Engineer: An arginine on a helix marks this site, alongside loops rich in proline and glycine. The target is a DUF1857-domain-containing protein from Agaricales: MSKLSFASSRLVNPPGIEPVITEAQLWAGLQRKVRFPTEFVPAITSCEVISDTGTKVRPSFPSRTTHTLTTHRGQVVRSVSILGGAAAREEVELHEYTIAYFDMPETGNRITNLVSYDEEDRLLLTFSFAGGIPGYDTAASGAARPSAKELNTRIGPAVEHTIQTIRKMLVDGKLA

The starting design is a 79-residue minibinder: SDREEVMMEARELLKRLKEILKEDGDDDEQARTAIDILKRFIKEIGDGDDPEAISALRFLPTFVIDFIQKKRRRRRRRR

The two are predicted to dock like this:
Amino acid sequence: MSKLSFASSRLVNPPGIEPVITEAQLWAGLQRKVRFPTEFVPAITSCEVISDTGTKVRPSFPSRTTHTLTTHRGQVVRSVSILGGAAAREEVELHEYTIAYFDMPETGNRITNLVSYDEEDRLLLTFSFAGGIPGYDTAASGAARPSAKELNTRIGPAVEHTIQTIRKMLVDGKLA
Amino acid sequence: SDREEVMMEARELLKRLKEILKEDGDDDEQARTAIDILKRFIKEIGDGDDPEAISALRFLPTFVIDFIQKKRRRRRRRR
Repeated sequence: MSKLSFASSRLVNPPGIEPVITEAQLWAGLQRKVRFPTEFVPAITSCEVISDTGTKVRPSFPSRTTHTLTTHRGQVVRSVSILGGAAAREEVELHEYTIAYFDMPETGNRITNLVSYDEEDRLLLTFSFAGGIPGYDTAASGAARPSAKELNTRIGPAVEHTIQTIRKMLVDGKLA
Repeated sequence: SDREEVMMEARELLKRLKEILKEDGDDDEQARTAIDILKRFIKEIGDGDDPEAISALRFLPTFVIDFIQKKRRRRRRRR
């Protein structure tokens, strides 16, 4: 049995919800979550940012060409404790407005926060989990793969909570 | 209701975490931390219908279940 993967999406702005979160505000909130995850993820009890190149990577050396050596992604390395446990290294790769990859080198899994749009041009937030999902270790449990409905019920609240946290930060004037 | 289901699951996880503390002794700091976090969100929902608190408590069990499962694997290996 391999480790599970799954992705769950939610509308950022369900009908009737105020304030409306823009793409730029959503991305600002996700950038805040990268650096201050204790404000978003209840189980994260501490975070220390080890290195941070910002949202975009700047070249190490000046370049005479402009075609490939300007910044195109950001990198953040952070140390995170779950439920007061031993700190674990996380390596974050940022693709402005669209993607945050979270790599956990100690376990080899990846989480993605993805900004996208549906067929009706409505803003979506998706979290994906590759190489394992917290609370689901099918090799150890011996159980069959959970249904998509069960996985969505357990994982989807993470997406909803992130959106609600960003919306509250907008209301409270905490998110620039 | 969704609120009642969330509260029932959270209380069940609290019970399981307290059992871990009794079995491993009361120095298991991760179990105590998980208990404190669960208690905080249970209180916040009990004091009102805050959508943020409800979503947090729906999300938190993923990590707590993961913690409990990892504890059981380590006990099996030490046998």

Analyst: None of these binders has been made or assayed, so every structure and binding effect is a prediction. Each step is compared with the working design, the best so far, and its swaps are carried forward only if it scores above that design.

Engineer: What about swapping the binder's E to Q at position 9, A to L at 34 and I to M at 37?

Analyst: E9, on helix 1, forms a salt bridge with target R154. On helix 2, A34 rests against target L83, while I37 grazes target P42, T45 and L83. The trio scores far below the start. No reliable binding arrangement emerges, and the blame cannot be divided among the swaps.

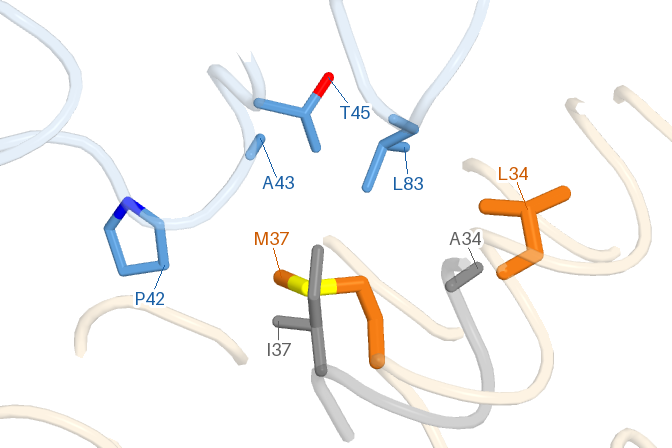
I to M at position 37 and A to L at 34, with old side chains gray, new ones orange, and target P42, A43, T45 and L83 blue. In every panel, a dashed line is a polar contact in that particular model; the text goes by what most predictions agree on, which may be fewer bonds.

Engineer: And Q to N at position 30?

Analyst: Q30, on helix 2, hydrogen-bonds to the backbone of target I82 and lies against target G85. The calculation strongly disfavors the swap. The binder shifts, and N30 only brushes the target loop. The shorter amide probably cannot reach its backbone partner.

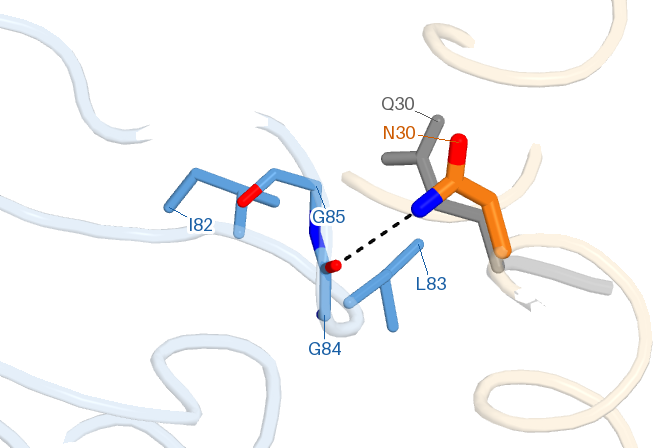
Q to N at position 30, beside target I82, L83, G84 and G85.

Engineer: How does I to V at position 37 fare?

Analyst: I37 has only those glancing contacts with target P42, T45 and L83. Valine is predicted to destabilize the complex. It settles against target L83, and other binder residues gain contacts, so the contacts do not explain the loss.

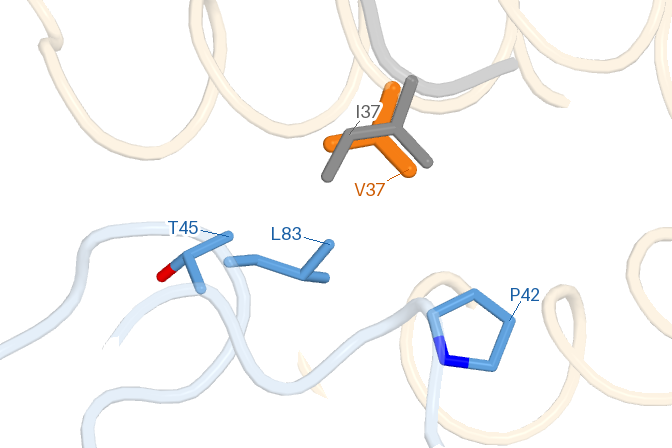
I to V at position 37, with target P42, T45 and L83.

Engineer: What about R to F at position 58?

Analyst: R58, on helix 3, leans on target P157 and pairs with target E160. The swap is expected to reduce affinity sharply. The ring still meets the proline but cannot form the salt bridge, and binder E52 and F59 lose contact with target K168 and P157, respectively. This spot seems to suit a flexible, charged side chain.

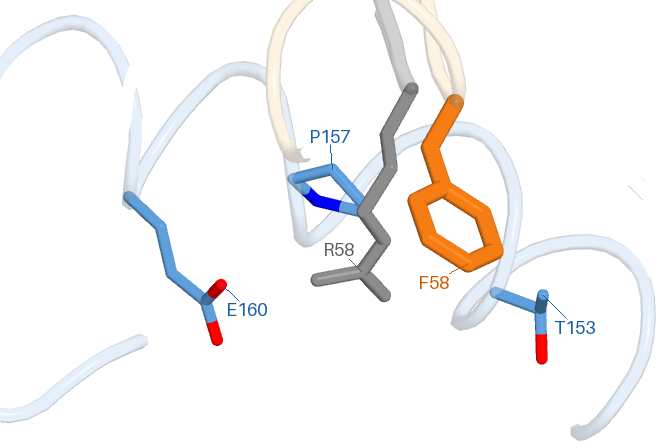
R to F at position 58, near target T153, P157 and E160.

Engineer: Suppose we combine A to P at position 34, L to S at 60 and R to P at 76?

Analyst: A34 touches target L83. On helix 3, L60 covers target P42 and A43, and R76 skims target A140. The set is computed to be highly unfavorable, leaving the binder's placement uncertain. Prolines may disrupt the helices and serine gives up nonpolar surface, but no cause is isolated.

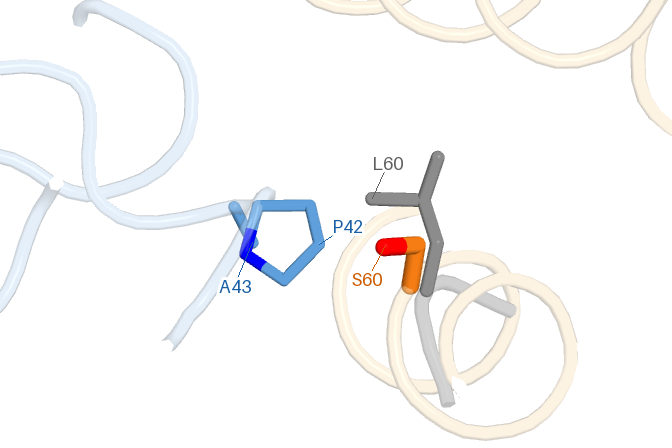
L to S at position 60, with target P42 and A43.

Engineer: And E to D at position 9?

Analyst: E9 is the partner of target R154. Aspartate scores far below it. D9 makes no lasting target contact, and binder D66 and Q69 lose their hydrogen bonds to target G135. The charge is unchanged, so reach appears to matter.

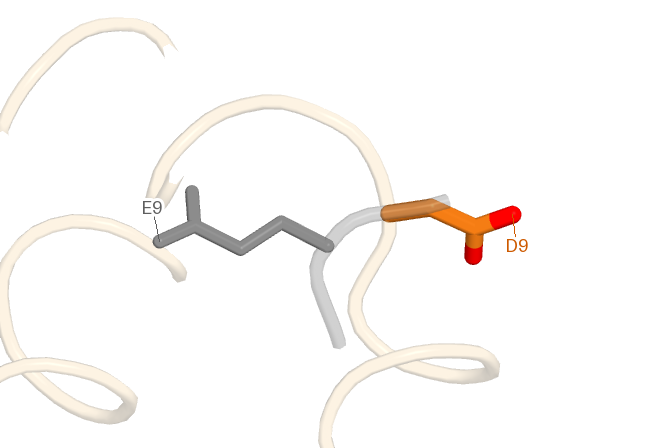
E to D at position 9, with the old binder laid onto the new pose and no target residue close enough to draw.

Engineer: What does A to F at position 34 do?

Analyst: The methyl group of A34 sits against target L83. Phenylalanine is predicted to destabilize the complex greatly, and no dependable pose results. There may be room only for a small residue, which would also fit the earlier set containing leucine.

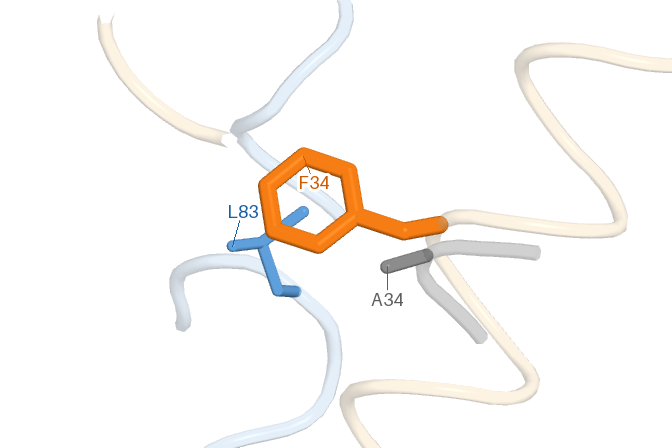
A to F at position 34, beside target L83.

Engineer: How about D to A at position 66?

Analyst: D66, on helix 3, lies against target P134 and G135 and hydrogen-bonds to the glycine's backbone. Alanine scores about level with it and is not adopted. Only the proline contact remains, suggesting that this hydrogen bond adds little overall.

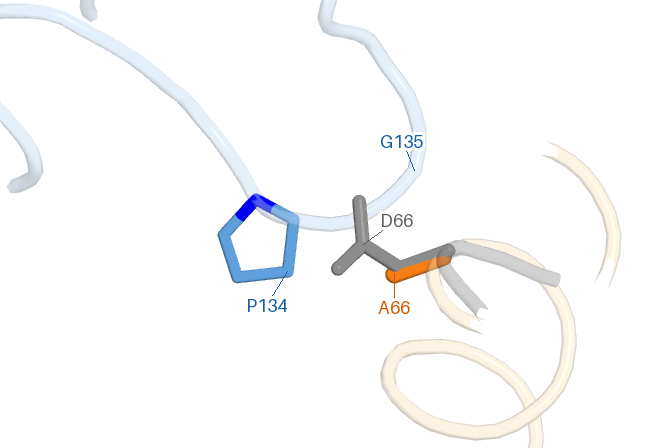
D to A at position 66, with target P134 and G135.

Engineer: And D to F at position 66?

Analyst: Again D66 starts against target P134 and G135. This swap is heavily disfavored by the calculation. F66 touches only the glycine, and binder Q69 loses its hydrogen bond there. Since alanine is tolerated, the ring's bulk is a likelier problem than the missing charge.

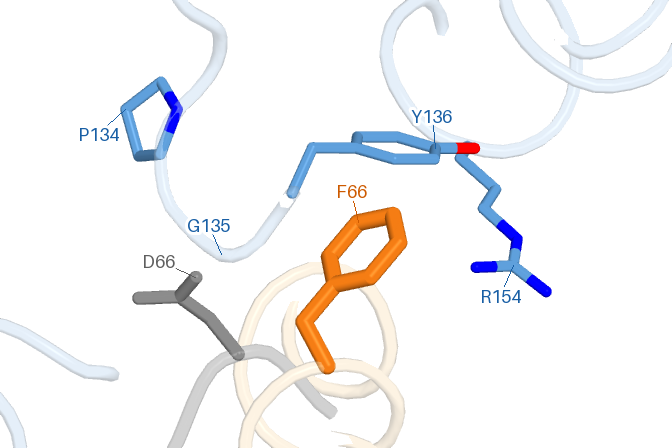
D to F at position 66, among target P134, G135, Y136 and R154.

Engineer: What happens with S to E at position 55?

Analyst: S55, on helix 3, hydrogen-bonds to target H161 and Q164. Glutamate is expected to reduce affinity. It loses those bonds and lies against target E160, while binder F59 leaves target V41. A longer, acidic side chain probably fits poorly beside another acid.

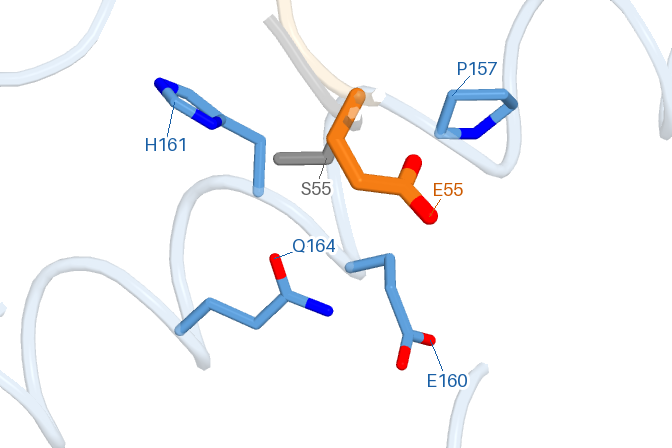
S to E at position 55, with target P157, E160, H161 and Q164.

Engineer: What about F to K at position 41, D to H at 66 and F to W at 67?

Analyst: F41, on helix 2, rests on target P42, D66 meets target P134 and G135, and F67, on helix 3, grazes target L83. The combination scores below the working design. K41 hardly reaches target P42, W67 contacts the leucine, and H66 hydrogen-bonds to target R154, which loses its salt bridge with binder E9. Competition for that arginine may contribute, though any of the swaps could be responsible.

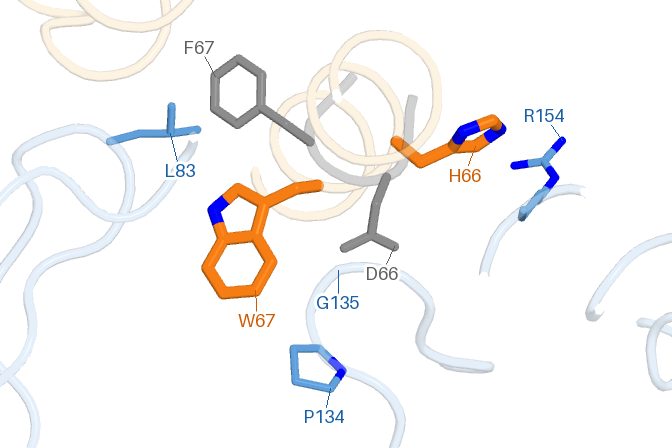
D to H at position 66 and F to W at 67, with the old binder laid onto the new pose, near target L83, P134, G135 and R154.

Engineer: How does F to V at position 63 fare?

Analyst: F63, on helix 3, spans a nonpolar patch formed by target V41, A43 and I82. Valine is expected to reduce affinity greatly. V63 touches target A43 and L83 instead, while binder F59 and L60 lose contact with target V41 and P42, respectively. The smaller side chain probably cannot cover the patch, and its branching is also less suited to a helix.

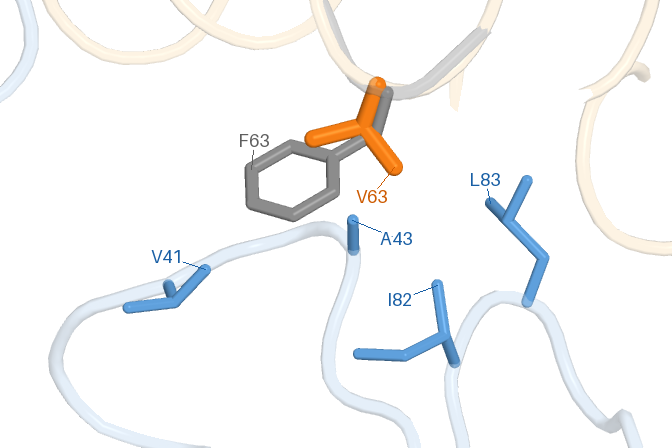
F to V at position 63, with target V41, A43, I82 and L83.

Engineer: And E to R at position 9?

Analyst: E9 offers target R154 an opposite charge. The reversal is computed to be very unfavorable, with no trustworthy pose. Repulsion is plausible, and together with the aspartate result it suggests that both charge and length count.

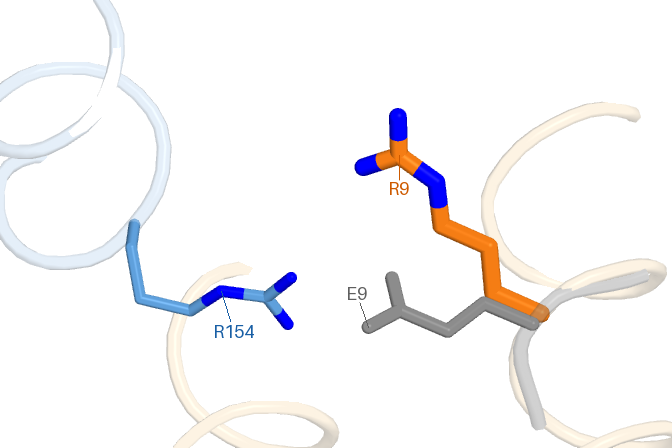
E to R at position 9, with the variant laid onto the earlier design's pose, near target R154.

Engineer: What does F to H at position 41 do?

Analyst: The ring of F41 lies against target P42. Histidine is predicted to stabilize the complex, and this variant becomes the working design. H41 keeps the proline contact. Elsewhere, binder E52 now meets target Q164, and the backbone of binder A56 hydrogen-bonds to target H161. In exchange, binder S55 loses its bond to target Q164, and target D137 loses its salt bridge with binder R73 and sits near the like charge of binder D66. A smaller ring may let helix 3 settle differently, but these mixed changes give no clear explanation.

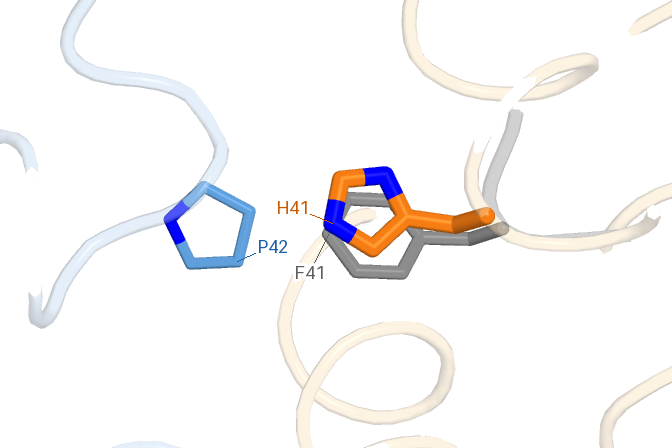
F to H at position 41, beside target P42.

Engineer: With H41 in place, what about E to Y at position 52, F to D at 59 and I to R at 65?

Analyst: All three are on helix 3. E52 lies along target H161, Q164 and K168, F59 sits among target V41, P42, P157, A158 and H161, and I65 touches target R154. The set is favored by the calculation, so all three swaps join the working design. Y52 keeps the glutamate's contacts and adds target T165. D59 gives up target V41, keeps the rest and hydrogen-bonds to the backbone of target A158. R65 stays against target R154 despite their shared positive charge. Binder Q30 also gains target L83, while binder F63 leaves target V41. The broad tyrosine ring and the new hydrogen bond may outweigh the repulsion, but no swap can be credited alone.

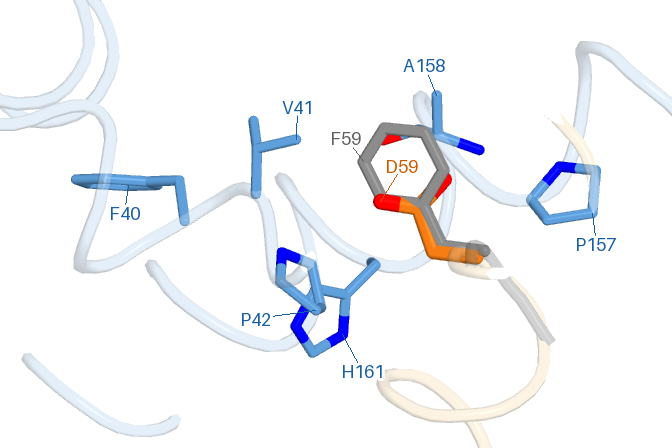
F to D at position 59, among target F40, V41, P42, P157, A158 and H161.

Engineer: Which design is best overall?

Analyst: The one carrying H41, Y52, D59 and R65. It scores far above the start, and its interface is predicted with confidence. Its sequence is: SDREEVMMEARELLKRLKEILKEDGDDDEQARTAIDILKRHIKEIGDGDDPYAISALRDLPTFVRDFIQKKRRRRRRRR

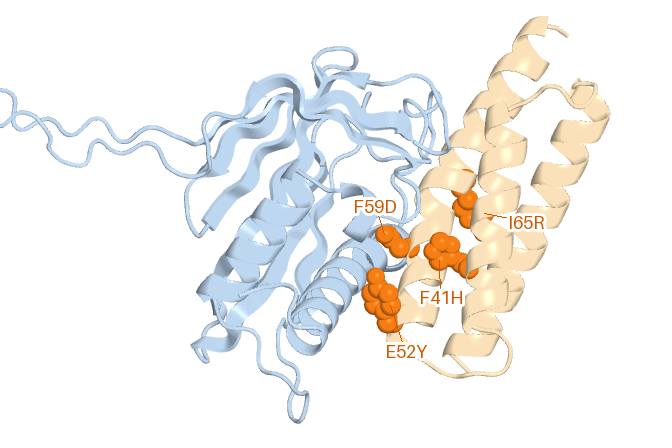
The whole final complex, with the target pale blue, the binder pale orange and the side chains that differ from the start as orange spheres.

Engineer: So what does this target want from a binder?

Analyst: The predictions favor an interface carried mainly by helix 3. It offers large nonpolar side chains at 60 and 63 to the patch around target A43, a small hydrogen-bonding residue at 55 to target H161, and arginine at 58 to target P157, although that arginine's salt bridge with target E160 is absent from the final model. Y52, D59 and R65 are favored as a group.

From helix 1, the calculation prefers an acid at 9 long enough to reach target R154. From helix 2, it prefers glutamine at 30 for the backbone of target I82, a small residue at 34 against target L83, isoleucine over valine at 37, and histidine over phenylalanine at 41. The predictions argue against shortening the side chains at 9, 30 or 63, reversing the charge at 9, placing glutamate at 55, and putting a bulky phenylalanine at 34, 58 or 66.